The target was a biotin/lipoyl-containing protein from Dokdonia.

Target sequence: MSSPNIITFKCPPGMNADDSVTVDKLTITLNQKVKKGQLLAILSSGNYEVEITAESDGIITELLIEEDQILHRNDIMWKIKTINIAN

Starting antibody Fv, numbered sequentially along each chain: VH: QVQLVQSGAEVKKPGASVKVSCKASGYTFTYQAIHWVRQAPGQGLEWMGTIKLVTGKANYAQKFQGRVSMTRDTSTSTVYMELSSLRYEDTAVYYCARLRAYLPSSSDGHIKEFIDYWGQGTLVTVSS VL: QSVLTQPASVSGSPGQSITISCTGTSSDVFRYNYVSWYQQHPGKAPKLMIYEFSKRPSGVSSRFSGSKSGNTASLTISGLQAEDEADYYCFSQISSTTDVFGGGTKLTVL

A model of the two together, with the target as the first chain:
Amino acid sequence: MSSPNIITFKCPPGMNADDSVTVDKLTITLNQKVKKGQLLAILSSGNYEVEITAESDGIITELLIEEDQILHRNDIMWKIKTINIAN
Amino acid sequence: QVQLVQSGAEVKKPGASVKVSCKASGYTFTYQAIHWVRQAPGQGLEWMGTIKLVTGKANYAQKFQGRVSMTRDTSTSTVYMELSSLRYEDTAVYYCARLRAYLPSSSDGHIKEFIDYWGQGTLVTVSS
Amino acid sequence: QSVLTQPASVSGSPGQSITISCTGTSSDVFRYNYVSWYQQHPGKAPKLMIYEFSKRPSGVSSRFSGSKSGNTASLTISGLQAEDEADYYCFSQISSTTDVFGGGTKLTVL
Repeated sequence: MSSPNIITFKCPPGMNADDSVTVDKLTITLNQKVKKGQLLAILSSGNYEVEITAESDGIITELLIEEDQILHRNDIMWKIKTINIAN
Repeated sequence: QVQLVQSGAEVKKPGASVKVSCKASGYTFTYQAIHWVRQAPGQGLEWMGTIKLVTGKANYAQKFQGRVSMTRDTSTSTVYMELSSLRYEDTAVYYCARLRAYLPSSSDGHIKEFIDYWGQGTLVTVSS
Repeated sequence: QSVLTQPASVSGSPGQSITISCTGTSSDVFRYNYVSWYQQHPGKAPKLMIYEFSKRPSGVSSRFSGSKSGNTASLTISGLQAEDEADYYCFSQISSTTDVFGGGTKLTVL
């Protein structure tokens, strides 16, 4: 059994520190298994649609946002329990 | 392969409107915003506005506010730019362009952006 | 408000290096981040040459490089060749909802 750890993903800054970020699309649900590179959300910031993808395999253990929600820098969005294959 | 294919050249009279289409292929249409950029003969590139394709919301350059409308049709992967109340100075080549934006891995969380693909351009001529 | 200012023209001989500047105020460049550079040959759509001030997309010659110092971004072309003769534009945003191109620089290869 791998040794999991928990990765917390926080809302990045917008175009500048004062801009808010909108959740345009949320492609995950709580307890969903995700793979590295899988699309998790599309965030809107200024003129941009920003793709957010998983950096590792894991399971969504907390999902703290919903579509159309307005976020600010450092708002916690989700947590992923990763699966490390030690050795 | 990513392609942006625009509608053909148009000739319009002053006071009319023009609607230019831009059909995207080779990628998931709604994942990147589209810029519209024009270029009058002998002149530089001029940003007109940007449409975000998940929501259909657009931001327009102040110069075109009230005369420009940008829409999209997700079922055909097509973006439209409509410019109304045409004047002689609106004679230009009109480009659609894909705005790539991504979150770099890890450290500072700053969003990175650039235009990676351009349509072939649509000449709109305004003459009496 | 300041826009992105480029020289109207630059020239160089084959084999030389040339640099094209793109100057904005510090607040414009810093506030809305990165500068990208586009090459346009006559009658053609622009092509991305440099993004994030200094990164080169796949398929762009290593003769093209970019840099930043303060509120000035620079595009440098080394080993100048005839096909480099084109117009060059810098691009950045000036607010969260507004983008701008520099005025463009005509590069002549003599």

All structures and outcomes here were computed predictions, not measurements.

The first step took the starting design as the template and changed L to F at VH position 53, whose backbone hydrogen-bonded to target E49. For this edit, predicted binding held about steady, and L stayed. The bond survived, as suited a contact made by the main chain.

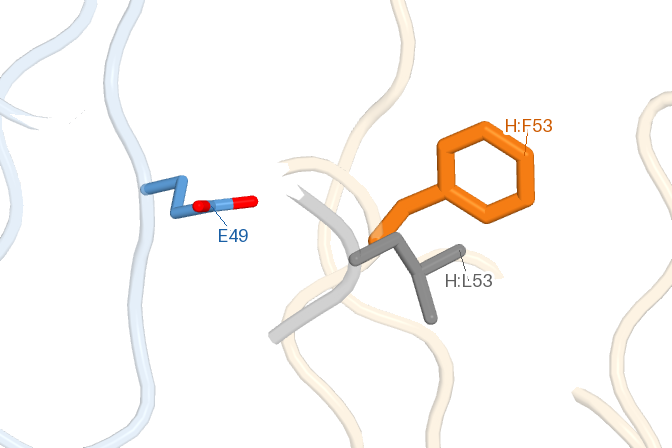
VH L53F beside target E49, with the old side chain gray, the new one orange and the target blue. Only one of the repeated predictions is pictured each time, with dashes for its possible hydrogen bonds; a bond that most other predictions lack is treated as absent in the text.

Next came K to Q at VH position 52 and A to K at VH position 101. K52 had hydrogen-bonded to target S44 and the G46 backbone and lain along N47 to E49, while A101 rested on target Y48 and V50. The pair was predicted to bind far worse than the template and was dropped. No reliable pose emerged. Losing lysine's reach or crowding alanine's site could each have been responsible.

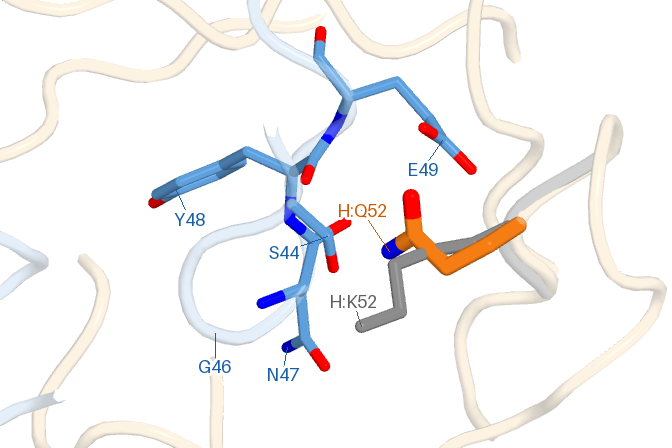
VH K52Q near target S44 and G46 to E49, overlaid on the earlier pose.

Step three changed D to S at VH position 108, which had no consistent target contact. This was expected to leave the complex essentially unchanged, so D remained. Serine made no lasting contact either.

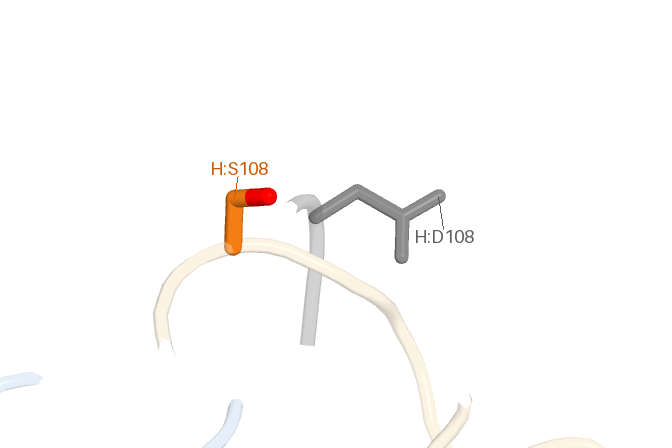
VH D108S, with no target residue close enough to draw.

Step four made two VL edits, Y to W at position 32 and D to N at position 99. Y32 had grazed target M15 and N16, and D99 had hydrogen-bonded to target N47. The predicted grip was looser, and neither edit was kept. W32 found no stable contact, N99 lost the bond, and the pose shifted. Either the larger ring or the missing carboxylate may have unsettled it.

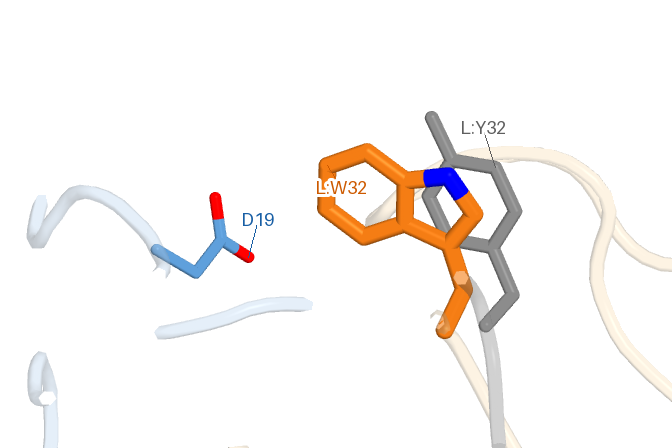
VL Y32W near target D19, with the old binder overlaid on the new pose.

Step five combined L to V at VH position 103, E to Q at VH position 113 and R to S at VL position 31. The old residues had touched target F9, P12 and I52, target Y48, and, faintly, target N16, respectively. The modelled interaction roughly matched the template's, which stayed. V103 traded target F9 for V50, remaining in hydrophobic company, while the other two contacts faded.

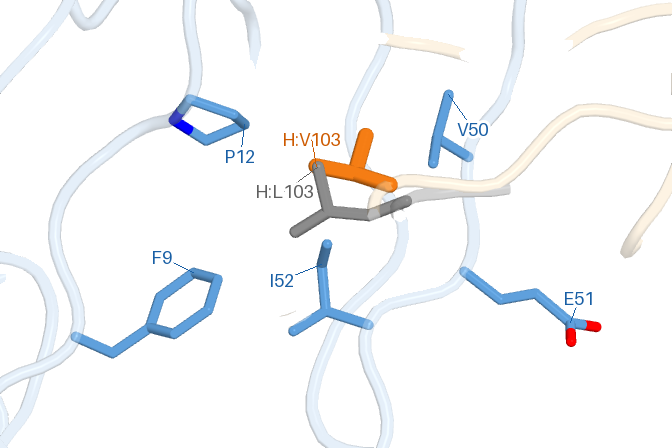
VH L103V among target F9, P12, V50 and I52.

Step six changed Y to H at VH position 31, which had leaned on target L39 and I42. This was predicted to make a better binder, and it became the template. Histidine kept I42 and hydrogen-bonded to target E51, although VH Q32 lost its own bond there. A smaller, polar ring may have suited this partly greasy, partly charged patch.

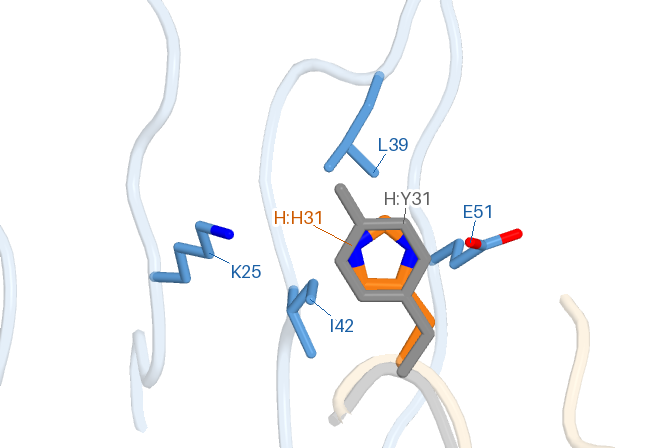
VH Y31H near target K25, L39, I42 and E51.

Step seven tried A to R at VH position 101, which sat against target Y48, and G to W at VH position 109, which skimmed target P12 and P13. Predicted binding was far lower, and both were discarded. The variant had no trustworthy pose, plausibly because bulky side chains had replaced tiny ones close to the target.

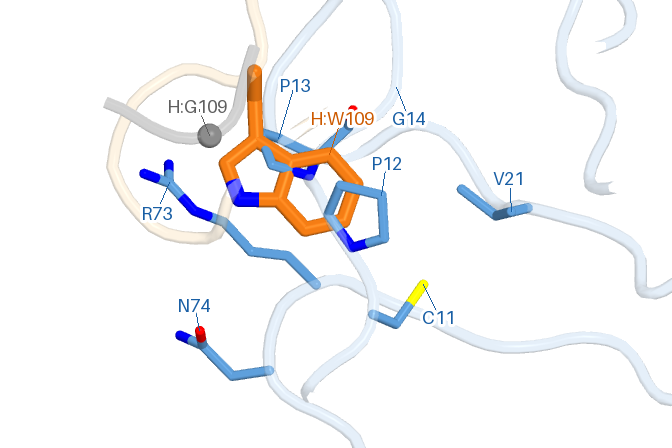
VH G109W near target P12 to G14, overlaid on the earlier pose.

Step eight paired V to L at VH position 54, nestled against target D24, I42 and E49, with Q to L at VL position 93, against target M15. The computed result was about equivalent, so the template stood. L54 kept its backbone bond to E49 but packed only against D24 and I42, and L93 still met M15.

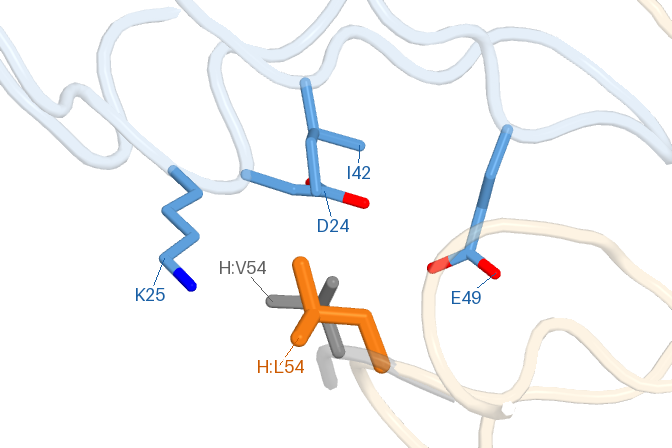
VH V54L near target D24, K25, I42 and E49.

Step nine made Q to T at VH position 32, then only brushing target E49, and L to K at VH position 53, backbone-bonded to that residue. The pair was expected to weaken the complex and was set aside. Both contacts persisted, leaving the loss unexplained.

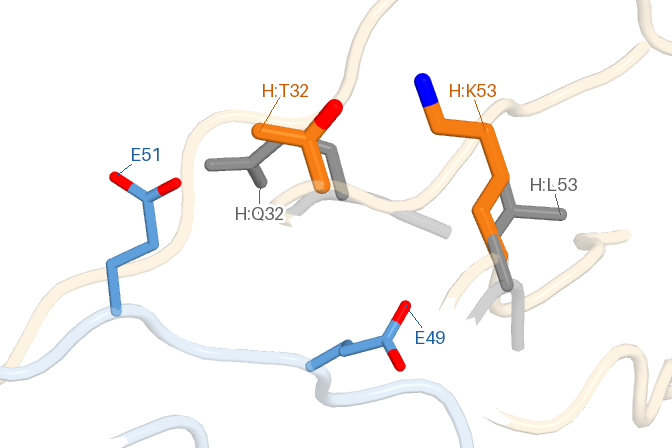
VH L53K and Q32T near target E49 and E51.

Step ten changed only L to V at VH position 53, with its backbone bond to target E49. The modelled grip was looser, so leucine stayed. The bond again held. Since phenylalanine had been tolerated, this position may have needed a larger hydrophobic side chain to support its loop.

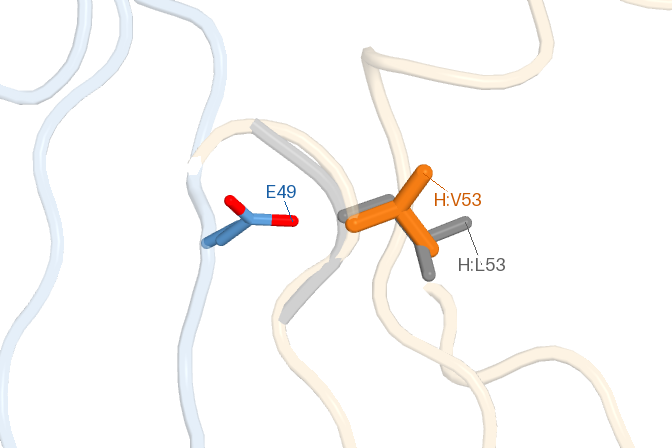
VH L53V beside target E49.

Step eleven combined L to V at VH position 103, G to P at VH position 109 and I to A at VL position 94. L103 had covered target F9 and P12, G109 had skimmed target P12 and P13, and I94 had no regular contact. The predicted interaction was stronger, and all three entered the template.

V103 added contact with target I52 and a backbone-to-backbone bond with target E51. That glutamate also gained a hydrogen bond from VH Q32 and a salt bridge from VH R100. P109 still touched only lightly, and A94 stayed clear. Proline may have stiffened CDR-H3 in a useful shape, but no edit was isolated, and V103 had brought no gain in its earlier combination.

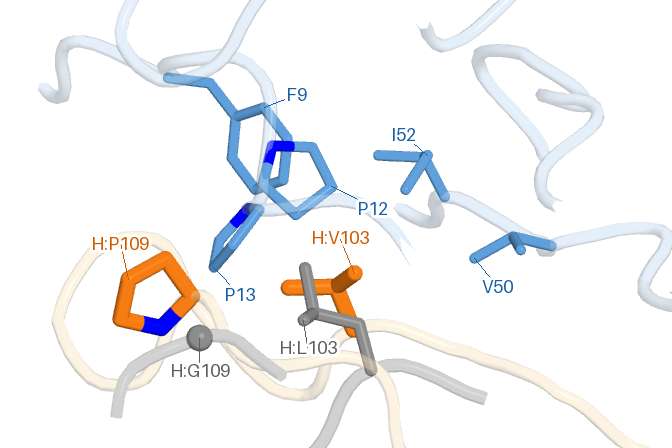
VH L103V and G109P near target F9, P12, P13 and I52.

Step twelve changed V to R at VH position 103, on target F9, P12 and I52, and P to E at VH position 109, at the edge of target P12 and P13. This was predicted to make a far poorer binder and was rejected. R103 lost F9 and the backbone bond to target E51, and E109 drifted away. Charge probably suited these nonpolar surfaces badly.

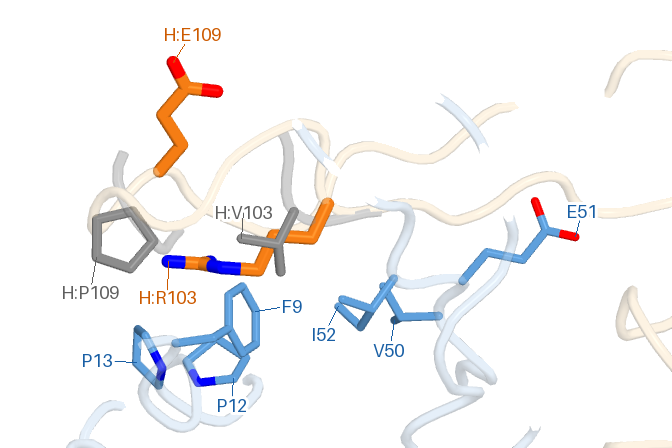
VH V103R and P109E near target F9, P12, P13 and I52.

Step thirteen made V to L at VH position 54, against target D24, I42 and E49, and E to A at VH position 113, against target Y48. Predicted binding was higher, and both joined the template. L54 additionally reached target K25, to which VH H31 now hydrogen-bonded, while A113 kept Y48. Wider packing or shedding a charge beside that ring may have helped, though L54 had shown no benefit in step eight's pairing.

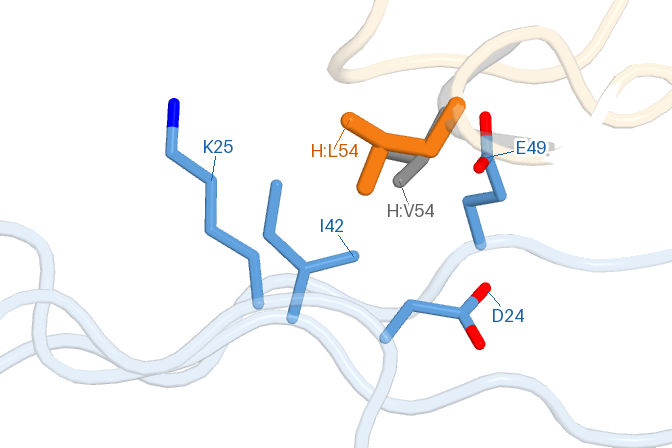
VH V54L near target D24, K25, I42 and E49.

Step fourteen changed Q to P at VL position 93, which lay against target M15 and Y48. Computed binding was about the same, and Q remained. Proline kept both contacts, suggesting that the amide was dispensable.

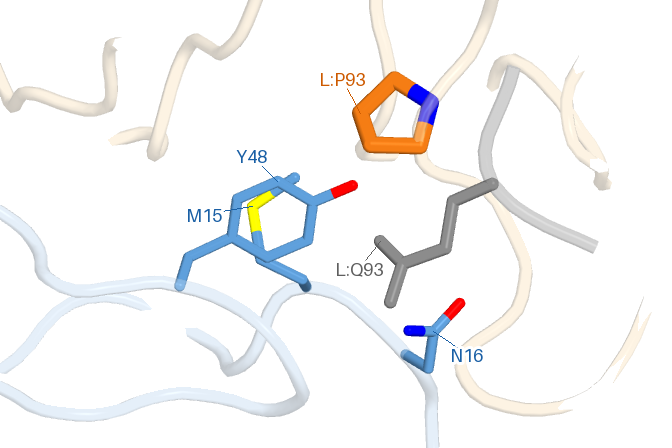
VL Q93P near target M15, N16 and Y48.

Step fifteen tried K to R at VH position 52, bonded to target S44 and G46, and Y to M at VH position 102, just grazing target V50 and E51. These were expected to weaken the complex greatly and were dropped. Both new residues reproduced the old contacts, which therefore offered no explanation.

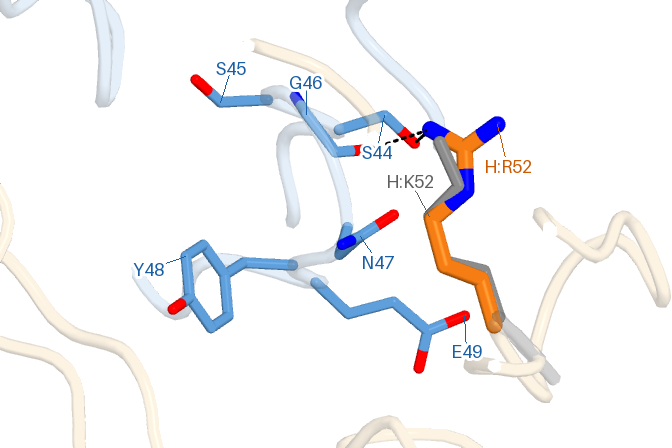
VH K52R along target S44 to E49.

Step sixteen changed P to D at VH position 109, lightly touching target P12 and P13. The predicted grip was far looser, so proline stayed. Aspartate touched the same residues, but elsewhere VH Q32 lost its bond to target E51, VH K52 lost its bond to target S44, and VH H31 switched from target K25 to E51. This suggested that proline's rigidity or lack of charge mattered beyond its own contacts.

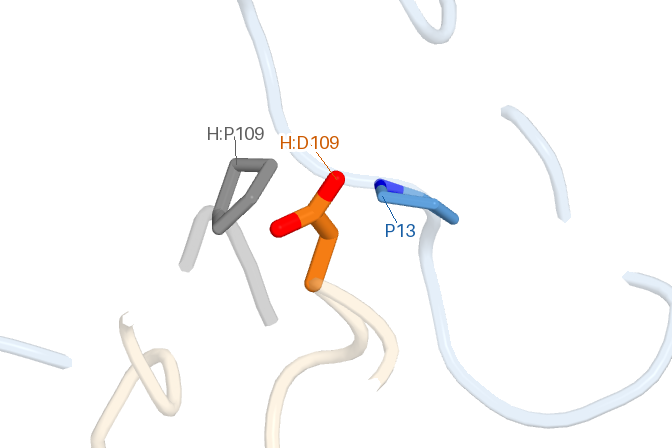
VH P109D beside target P13.

Step seventeen combined T to R at VH position 55, marginally near target D24 and E49, with T to N at VL position 97, whose backbone bonded to target N47. The modelled interaction about matched the template's, and neither was adopted. R55 formed salt bridges with target D24 and D68, while N97 lost the backbone bond. The effects may have cancelled, or exposed salt bridges may have been worth little.

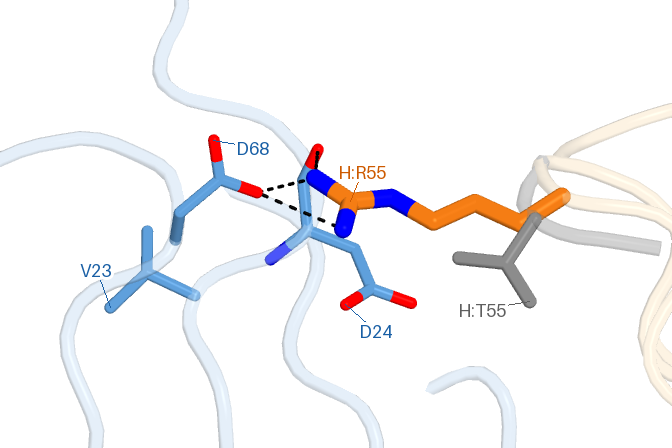
VH T55R near target D24 and D68.

Step eighteen made V to Y at VH position 103, N to V at VL position 33 and Q to F at VL position 93. These had met target F9, P12 and I52, target N16 through a hydrogen bond, and target M15 and Y48, respectively. The trio was predicted to make a far poorer binder and was discarded. Both aromatics kept their predecessors' contacts, but V33 lost N16, and VH L53 and L54 lost their backbone bonds to target E49. The added bulk may have displaced that loop.

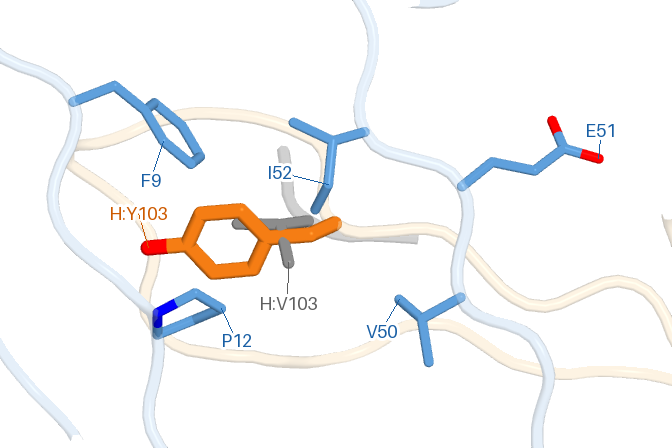
VH V103Y among target F9, P12, V50 and I52.

The best design came from step thirteen and was predicted to bind far better than the start. It carried H31, L54, V103, P109 and A113 in VH and A94 in VL.

Final sequence: VH: QVQLVQSGAEVKKPGASVKVSCKASGYTFTHQAIHWVRQAPGQGLEWMGTIKLLTGKANYAQKFQGRVSMTRDTSTSTVYMELSSLRYEDTAVYYCARLRAYVPSSSDPHIKAFIDYWGQGTLVTVSS VL: QSVLTQPASVSGSPGQSITISCTGTSSDVFRYNYVSWYQQHPGKAPKLMIYEFSKRPSGVSSRFSGSKSGNTASLTISGLQAEDEADYYCFSQASSTTDVFGGGTKLTVL

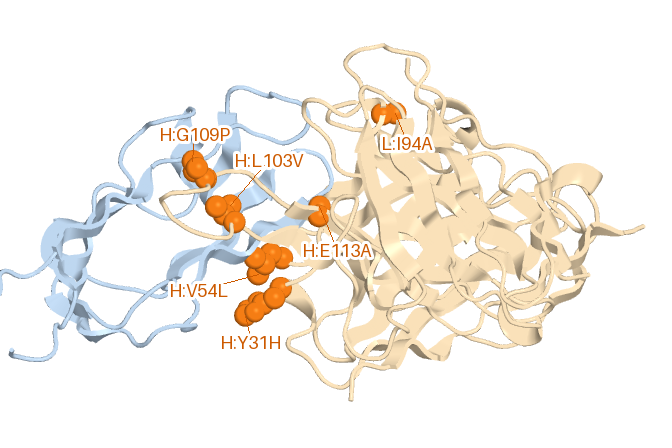
The final complex, with the target pale blue, the binder pale orange and side chains changed from the start as orange spheres.

Overall, the predictions favored a binder that gripped target N47 to I52 largely through its main chain, with VH L53 and L54 bonding to E49 and VH A101 and V103 to E51. Polar side chains completed the hold: VH K52 at target S44 and G46, VH N59 and VL D99 at target N47, VL N33 at target N16, and VH H31 and Q32 at target K25 and E51.

Modest hydrophobic residues suited the rest, with VH V103 on target F9, P12 and I52, VH I111 on target M15 and V50, and alanines at VH 101 and 113 beside target Y48. Proline was favored at VH 109 and a sizeable hydrophobic residue at VH 53, while VL 93 was fairly tolerant. The clearest things to avoid were aspartate at VH 109 and valine at VH 53. Replacing VH K52, or putting large or charged residues at VH 101 and 103, also fared badly, though only ever alongside other edits.